A surface that mixes greasy and positively charged side chains poses an awkward chemical problem. Valines, prolines and aromatic rings favor nonpolar company, while the arginines and lysines among them are costly to bury without polar partners. The site considered here, on a YXWGXW repeat-containing protein from Calditrichota, presented that mixture across strands and loops.

Target sequence: MKKLSFYIVALIFLSGAFMPARAQIVVKTKPLRPRVVVIKPAQPGSNYVWIAGHWVVKNHRYVWKKGRWVKARPHQKWLNGHWKKNRRGWVWVPGRWMKI

Starting binder, a 122-residue nanobody: EVQLQASGGGFVQPGGSLRLSCAASGSTFEDYDIGWFRQAPGKEREFVSAIVDGLPTTSYYADSVKGRFTISRDNSKNTVYLQMNSLRAEDTATYYCAPVEVGPEESDYPYWGQGTQVTVSS

All structures and binding outcomes below came from computer prediction, and none was measured. Numbering runs sequentially along each chain and follows no antibody scheme. Each variant was built on, and compared with, the best design up to that point, called the baseline.

## G103V and Y111W

The first variant enlarged two residues in the binder's CDR3 loop with G103V and Y111W. The starting design had no reliable placement on the target, so neither old residue had known contacts. The variant's predicted grip was looser than before. Its placement was also uncertain, leaving no structural explanation, and both replacements were dropped.

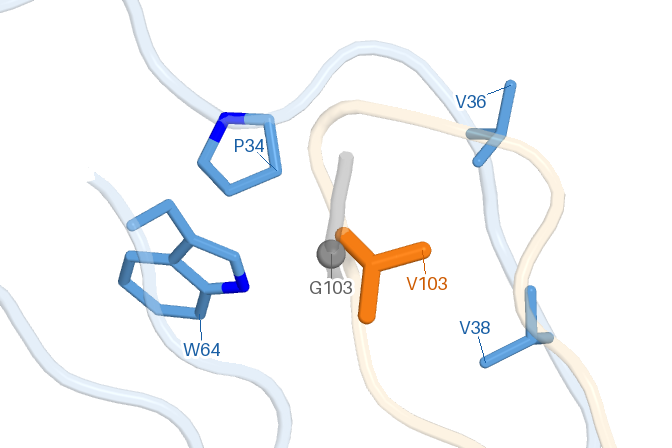
G103V near target P34, V36, V38 and W64, with the old binder laid onto the new pose, the old side chain in gray, the new one in orange and target residues in blue. In every panel, a dashed line is a polar contact in that particular model; only those that persist from model to model count as bonds in the text.

## G103P

G103P swapped the same flexible glycine, still without known partners, for rigid proline. For this binder, the replacement was predicted to hinder binding. Again no trustworthy pose emerged. Proline restricts the backbone and removes its NH, either of which might have mattered, and the glycine stayed.

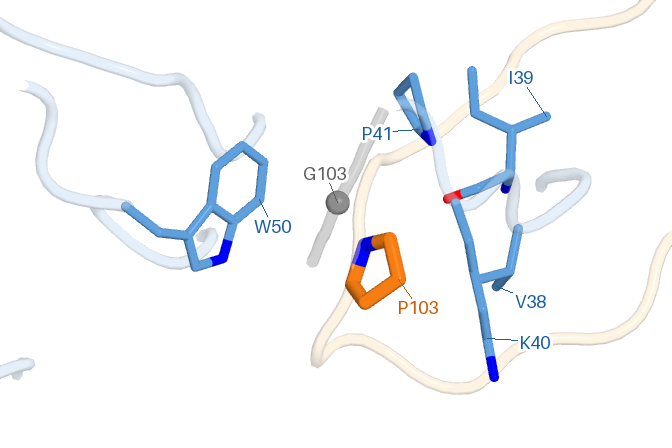
G103P with target V38, I39, K40, P41 and W50.

## Y109D

Y109D replaced a CDR3 tyrosine, whose contacts were likewise unknown, with a small acid. Taken on its own, it appeared to favor binding in the model. The binder now had a discernible pose, although D109 only grazed target R35. Negative charge may have suited this basic neighborhood, but so light a contact explained little. The variant became the baseline.

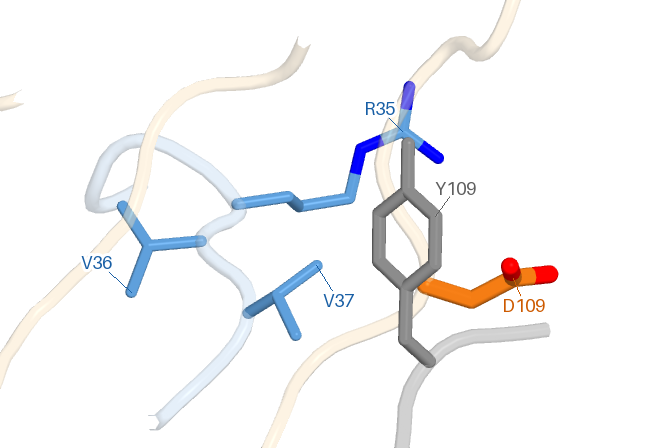
Y109D with target R35, V36 and V37.

## V102I

Binder V102, in CDR3, rested against target P41 and hydrogen-bonded through its backbone to W69. V102I lengthened it by one carbon. The variant looked like a better binder than the baseline in the prediction. I102 kept both contacts and also reached target I39, while binder V100 lost its packing against V37 and I39. The longer side chain probably filled this nonpolar patch better, and it was kept.

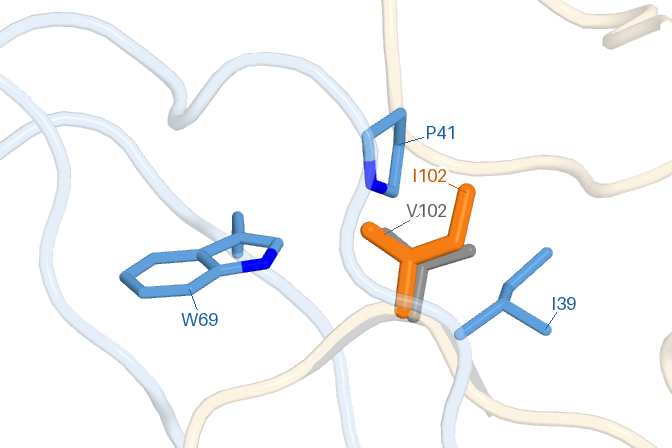
V102I with target I39, P41 and W69.

## Y32D and I102L

Y32D removed a CDR1 ring that lay against target P34, while I102L moved the branch point of the side chain touching I39 and P41. The modelled grip was far looser than before, and the binder no longer had a dependable pose. Either lost ring packing or a poorly fitting leucine could have been responsible. Neither was retained.

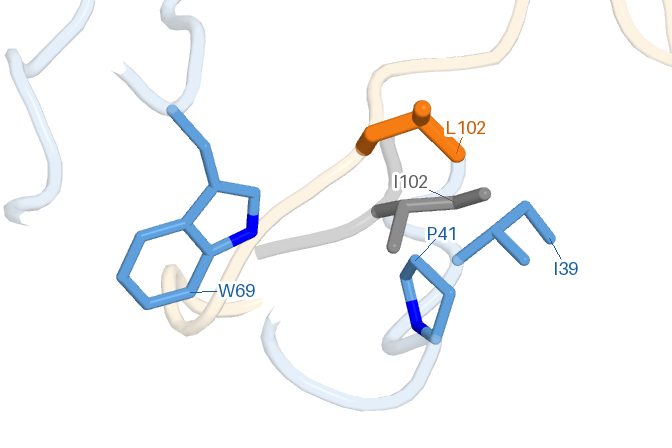
I102L with target I39, P41 and W69.

## G103E

Binder G103 now sat in light contact with target V38, I39, K40, W50 and W69. G103E put a long acid there. For this binder, it was predicted to hinder binding severely, and the pose became uncertain. With valine (in a pair), proline and glutamate all faring worse, the position seemed to need glycine's small size or backbone freedom. The baseline stood.

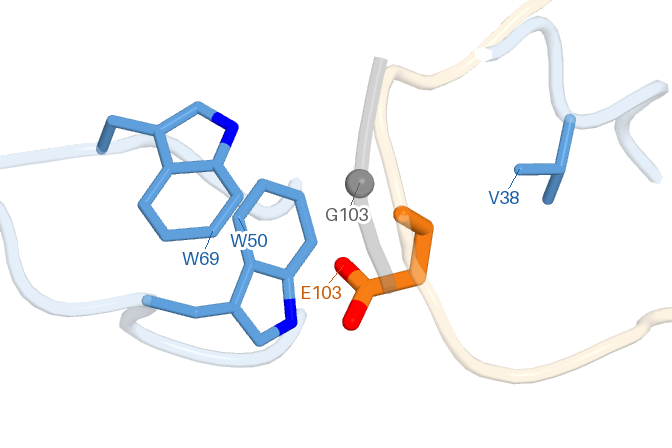
G103E with target V38, W50 and W69, the variant laid onto the earlier design's pose.

## D33H

Binder D33, in CDR1, packed against target K66 and formed a salt bridge with it. Taken on its own, D33H appeared to favor binding in the model. H33 still lay against K66, but traded the salt bridge for a hydrogen bond to the backbone of G67. Binder E30 gained a backbone hydrogen bond to K66, V52 met W50, and L55 bonded backbone to backbone with W69.

This wider rearrangement may have outweighed the losses, which included L55's packing and I102's hydrogen bond with W69, and binder E101's contact with W50. H33 was carried forward.

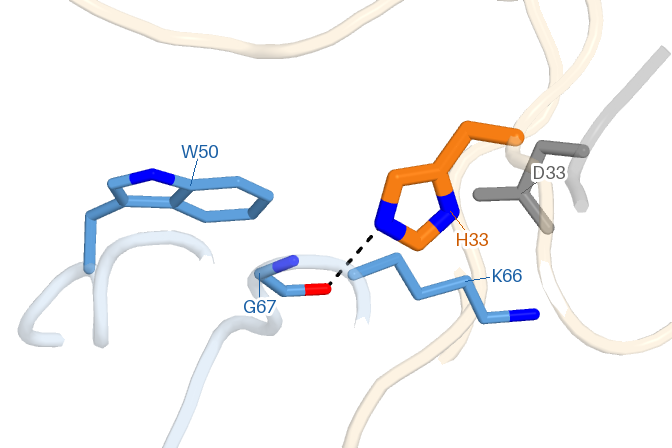
D33H with target W50, K66 and G67.

## L55G and P56Y

In CDR2, L55 held that backbone bond with target W69, and P56 touched Y48. The variant combining L55G and P56Y looked like a better predicted binder than the baseline. G55 only brushed R68 and W69, but Y56 took over the backbone bond and packed against P44, Y48 and W69. Unlike proline, tyrosine offers both a backbone NH and a broad ring, and glycine may have helped it settle. Both were kept, with their separate contributions unresolved.

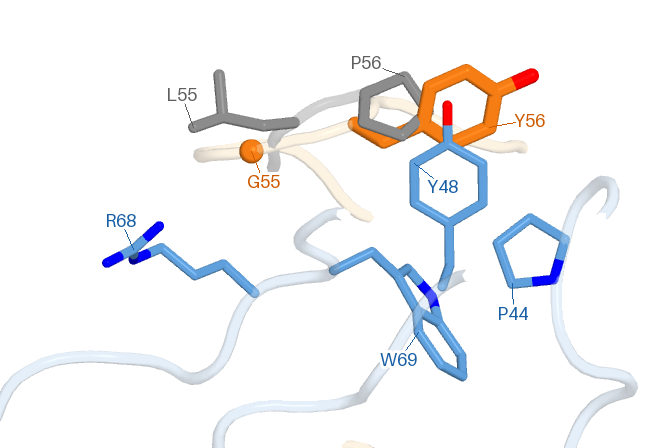
P56Y and L55G with target P44, Y48, R68 and W69.

## I102T

By now binder I102 nestled among target I39, P41, W50 and W69, with a backbone hydrogen bond to W50. I102T made it smaller and more polar. The predicted grip was looser than before. T102 added a hydrogen bond to the backbone of I39 but no longer reached W69, and binder G103 lost its own backbone bond with I39. Nonpolar bulk apparently mattered more than a hydroxyl, so isoleucine stayed.

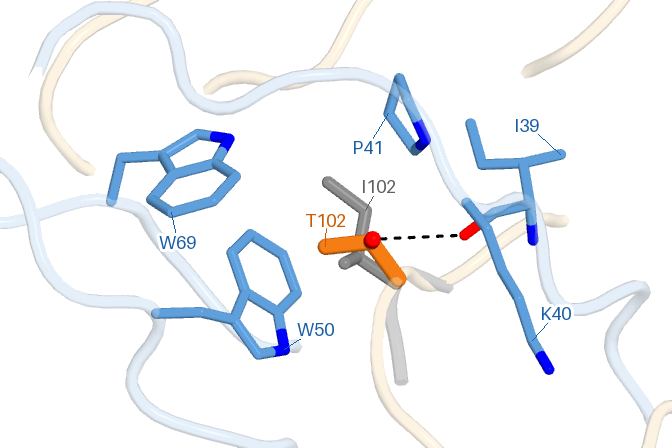
I102T with target I39, K40, P41, W50 and W69.

## E30D, T58I, P104D and D108N

These four replacements spanned all three binding loops. Binder E30 bonded through its backbone to target K66, T58 touched P44, and P104 skimmed K40. D108 formed a salt bridge with R33, packed against R35 and hydrogen-bonded to V36. For this binder, the set was predicted to help binding.

D30 kept the K66 bond, I58 packed against Y48 and W69, and D104 lightly touched V38 and K40. N108 gave up the salt bridge but retained R35 packing and the bond between its backbone and V36's. Binder Y56 shifted from P44 toward V70 and K71, and D109 gained a backbone bond to R35, while binder E1 lost a salt bridge to R35 and Y60 a bond to A42. Better coverage of the aromatic patch was one plausible reason, though no single replacement could be credited. All four entered the baseline.

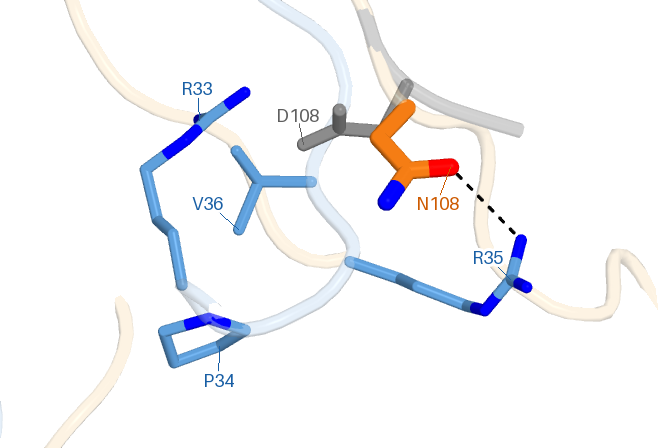
D108N with target R33, P34, R35 and V36.

## G55V

G55V added a branched side chain where the binder just brushed target R68 and W69. Taken on its own, it appeared binding-neutral in the model. V55 made only glancing contacts with those residues and V70. Binder I58 gained P44, while Y56 lost its backbone bond with W69, changes that may have offset each other. Glycine remained.

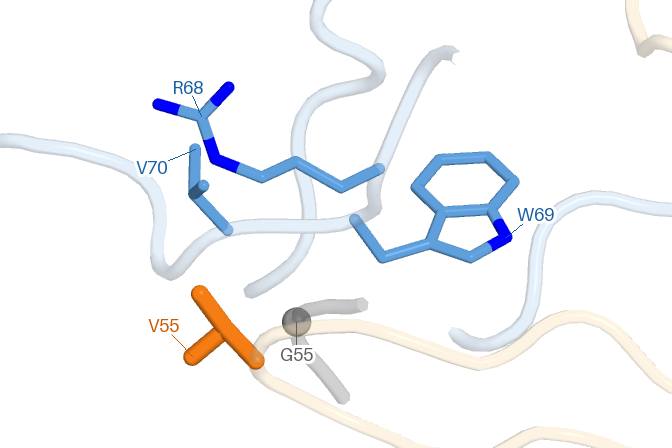
G55V with target R68, W69 and V70.

## Y32G

Y32G stripped away the binder ring resting on target P34. The variant looked like a much worse binder than the baseline in the prediction. G32 left P34 uncovered and scarcely reached K66. Although I58 gained P44, binder D30 and D53 lost their bonds to K66, and Y56 lost its backbone bond with W69. The ring probably steadied several neighboring contacts, which also fitted the earlier result for the pair containing Y32D. Tyrosine was retained.

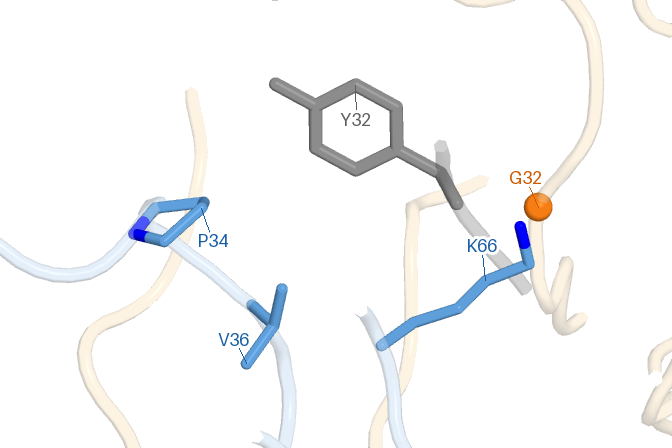
Y32G with target P34, V36 and K66.

## E105D

Binder E105, in CDR3, lay against target R33, and E105D shortened it while preserving its charge. The predicted grip was no tighter or looser than before. D105 formed a salt bridge with R33, and I58 again picked up P44. An exposed ion pair competes with water and may have been worth no more than the packing it replaced. The baseline was unchanged.

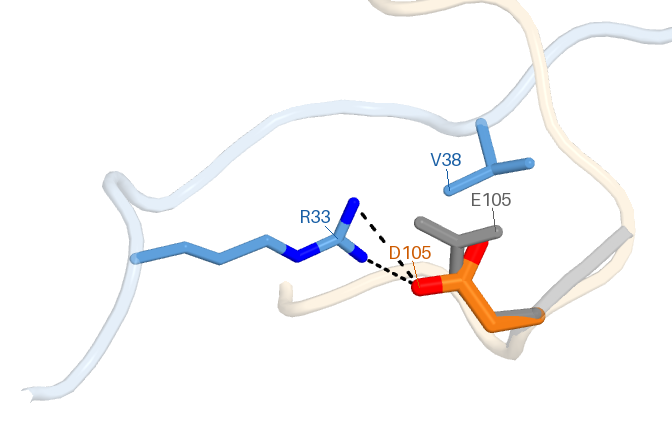
E105D with target R33 and V38.

## G54D and E105M

G54D put an acid in CDR2, where glycine had grazed target K66 and R68, while E105M removed the acid beside R33. For this binder, the pair was predicted to hinder binding. D54 packed against K66 and R68 without forming a salt bridge, and M105 made only faint contact with R33 and V38. Binder E101 and N108 gained contacts, but Y32 lost P34 and Y56 lost V70. Dislodging those rings may have been the cost, though the cause could not be pinned on either replacement. Both were discarded.

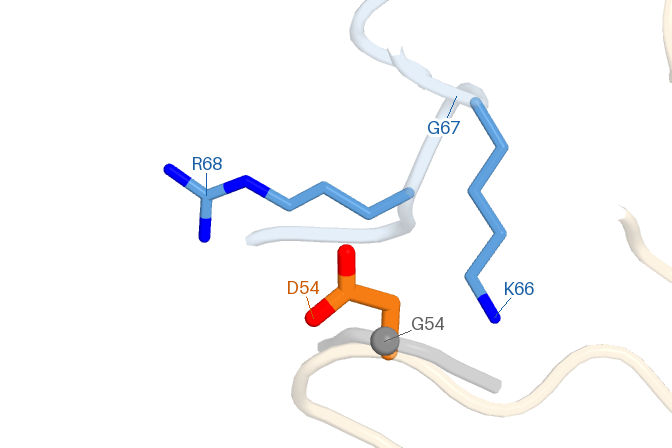
G54D with target K66, G67 and R68.

## A50Y

Binder A50, in CDR2, came just within reach of target I39. Taken on its own, A50Y appeared to disfavor binding strongly in the model. Y50 did pack against I39, but binder I102 lost that contact, and Y60 moved toward A42, giving up P41 and its hydrogen bond to W69. The ring seemed to crowd out better-placed neighbors, so alanine stayed.

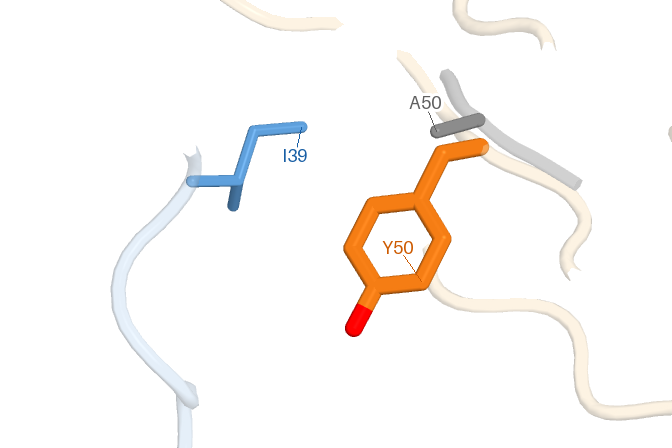
A50Y with target I39.

## H33S and S107N

H33S shrank the binder residue touching target K66 and G67, while S107N enlarged a CDR3 serine bonded to the backbone of V38. The variant looked like a far worse predicted binder than the baseline. N107 kept that bond and added packing against V37, but S33 found no stable partner. Despite gains by binder N108 and Y111, Y32 lost P34, and both D30 and D53 lost their bonds to K66. This pattern suggested a loosened CDR1, although neither replacement was tested alone. Neither was kept.

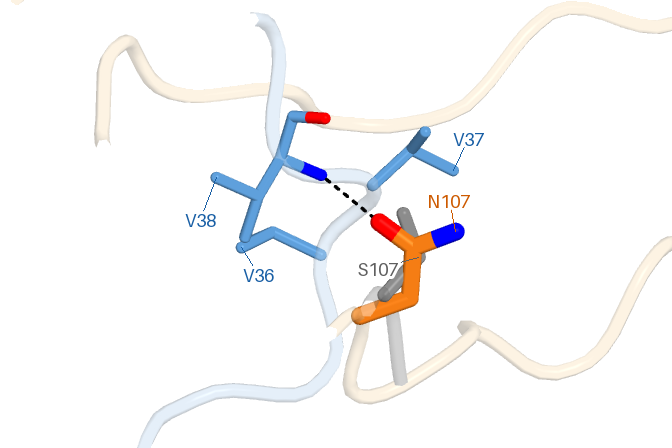
S107N with target V36, V37 and V38.

## What the target wanted

The best design overall carried E30D, D33H, L55G, P56Y, T58I, V102I, P104D, D108N and Y109D. It had a confidently modelled interface and was predicted to bind far better than the start.

Final sequence: EVQLQASGGGFVQPGGSLRLSCAASGSTFDDYHIGWFRQAPGKEREFVSAIVDGGYTISYYADSVKGRFTISRDNSKNTVYLQMNSLRAEDTATYYCAPVEIGDEESNDPYWGQGTQVTVSS

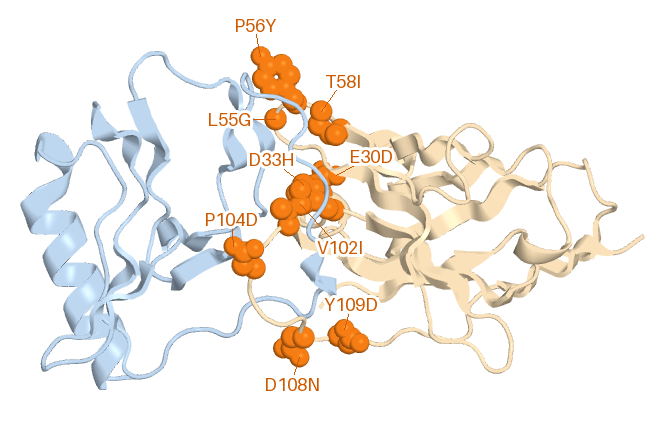
The final complex, with the target in pale blue, the binder in pale orange and side chains that differ from the start as orange spheres.

The predictions favored a CDR3 that paired its backbone with the target's V36 to I39 stretch, through binder P99, E101, G103 and N108. Within that loop, they preferred glycine at 103 and isoleucine at 102, set among target I39, P41, W50 and W69. Binder framework residues F37, F47 and W112 supplied further nonpolar cover for V37 and I39.

On either side, the favored design placed rings and hydrophobic groups against the target: Y32 on P34, H33 beside K66 and G67, and Y56 and I58 on Y48 and W69. Charge was a less reliable guide. Binder D53 paired with target K66, but two accepted variants gave up salt bridges, and a new one at binder position 105 brought no predicted gain. The predictions argued against replacing G103, removing the ring at 32, making 102 smaller and polar, or adding a bulky ring at 50.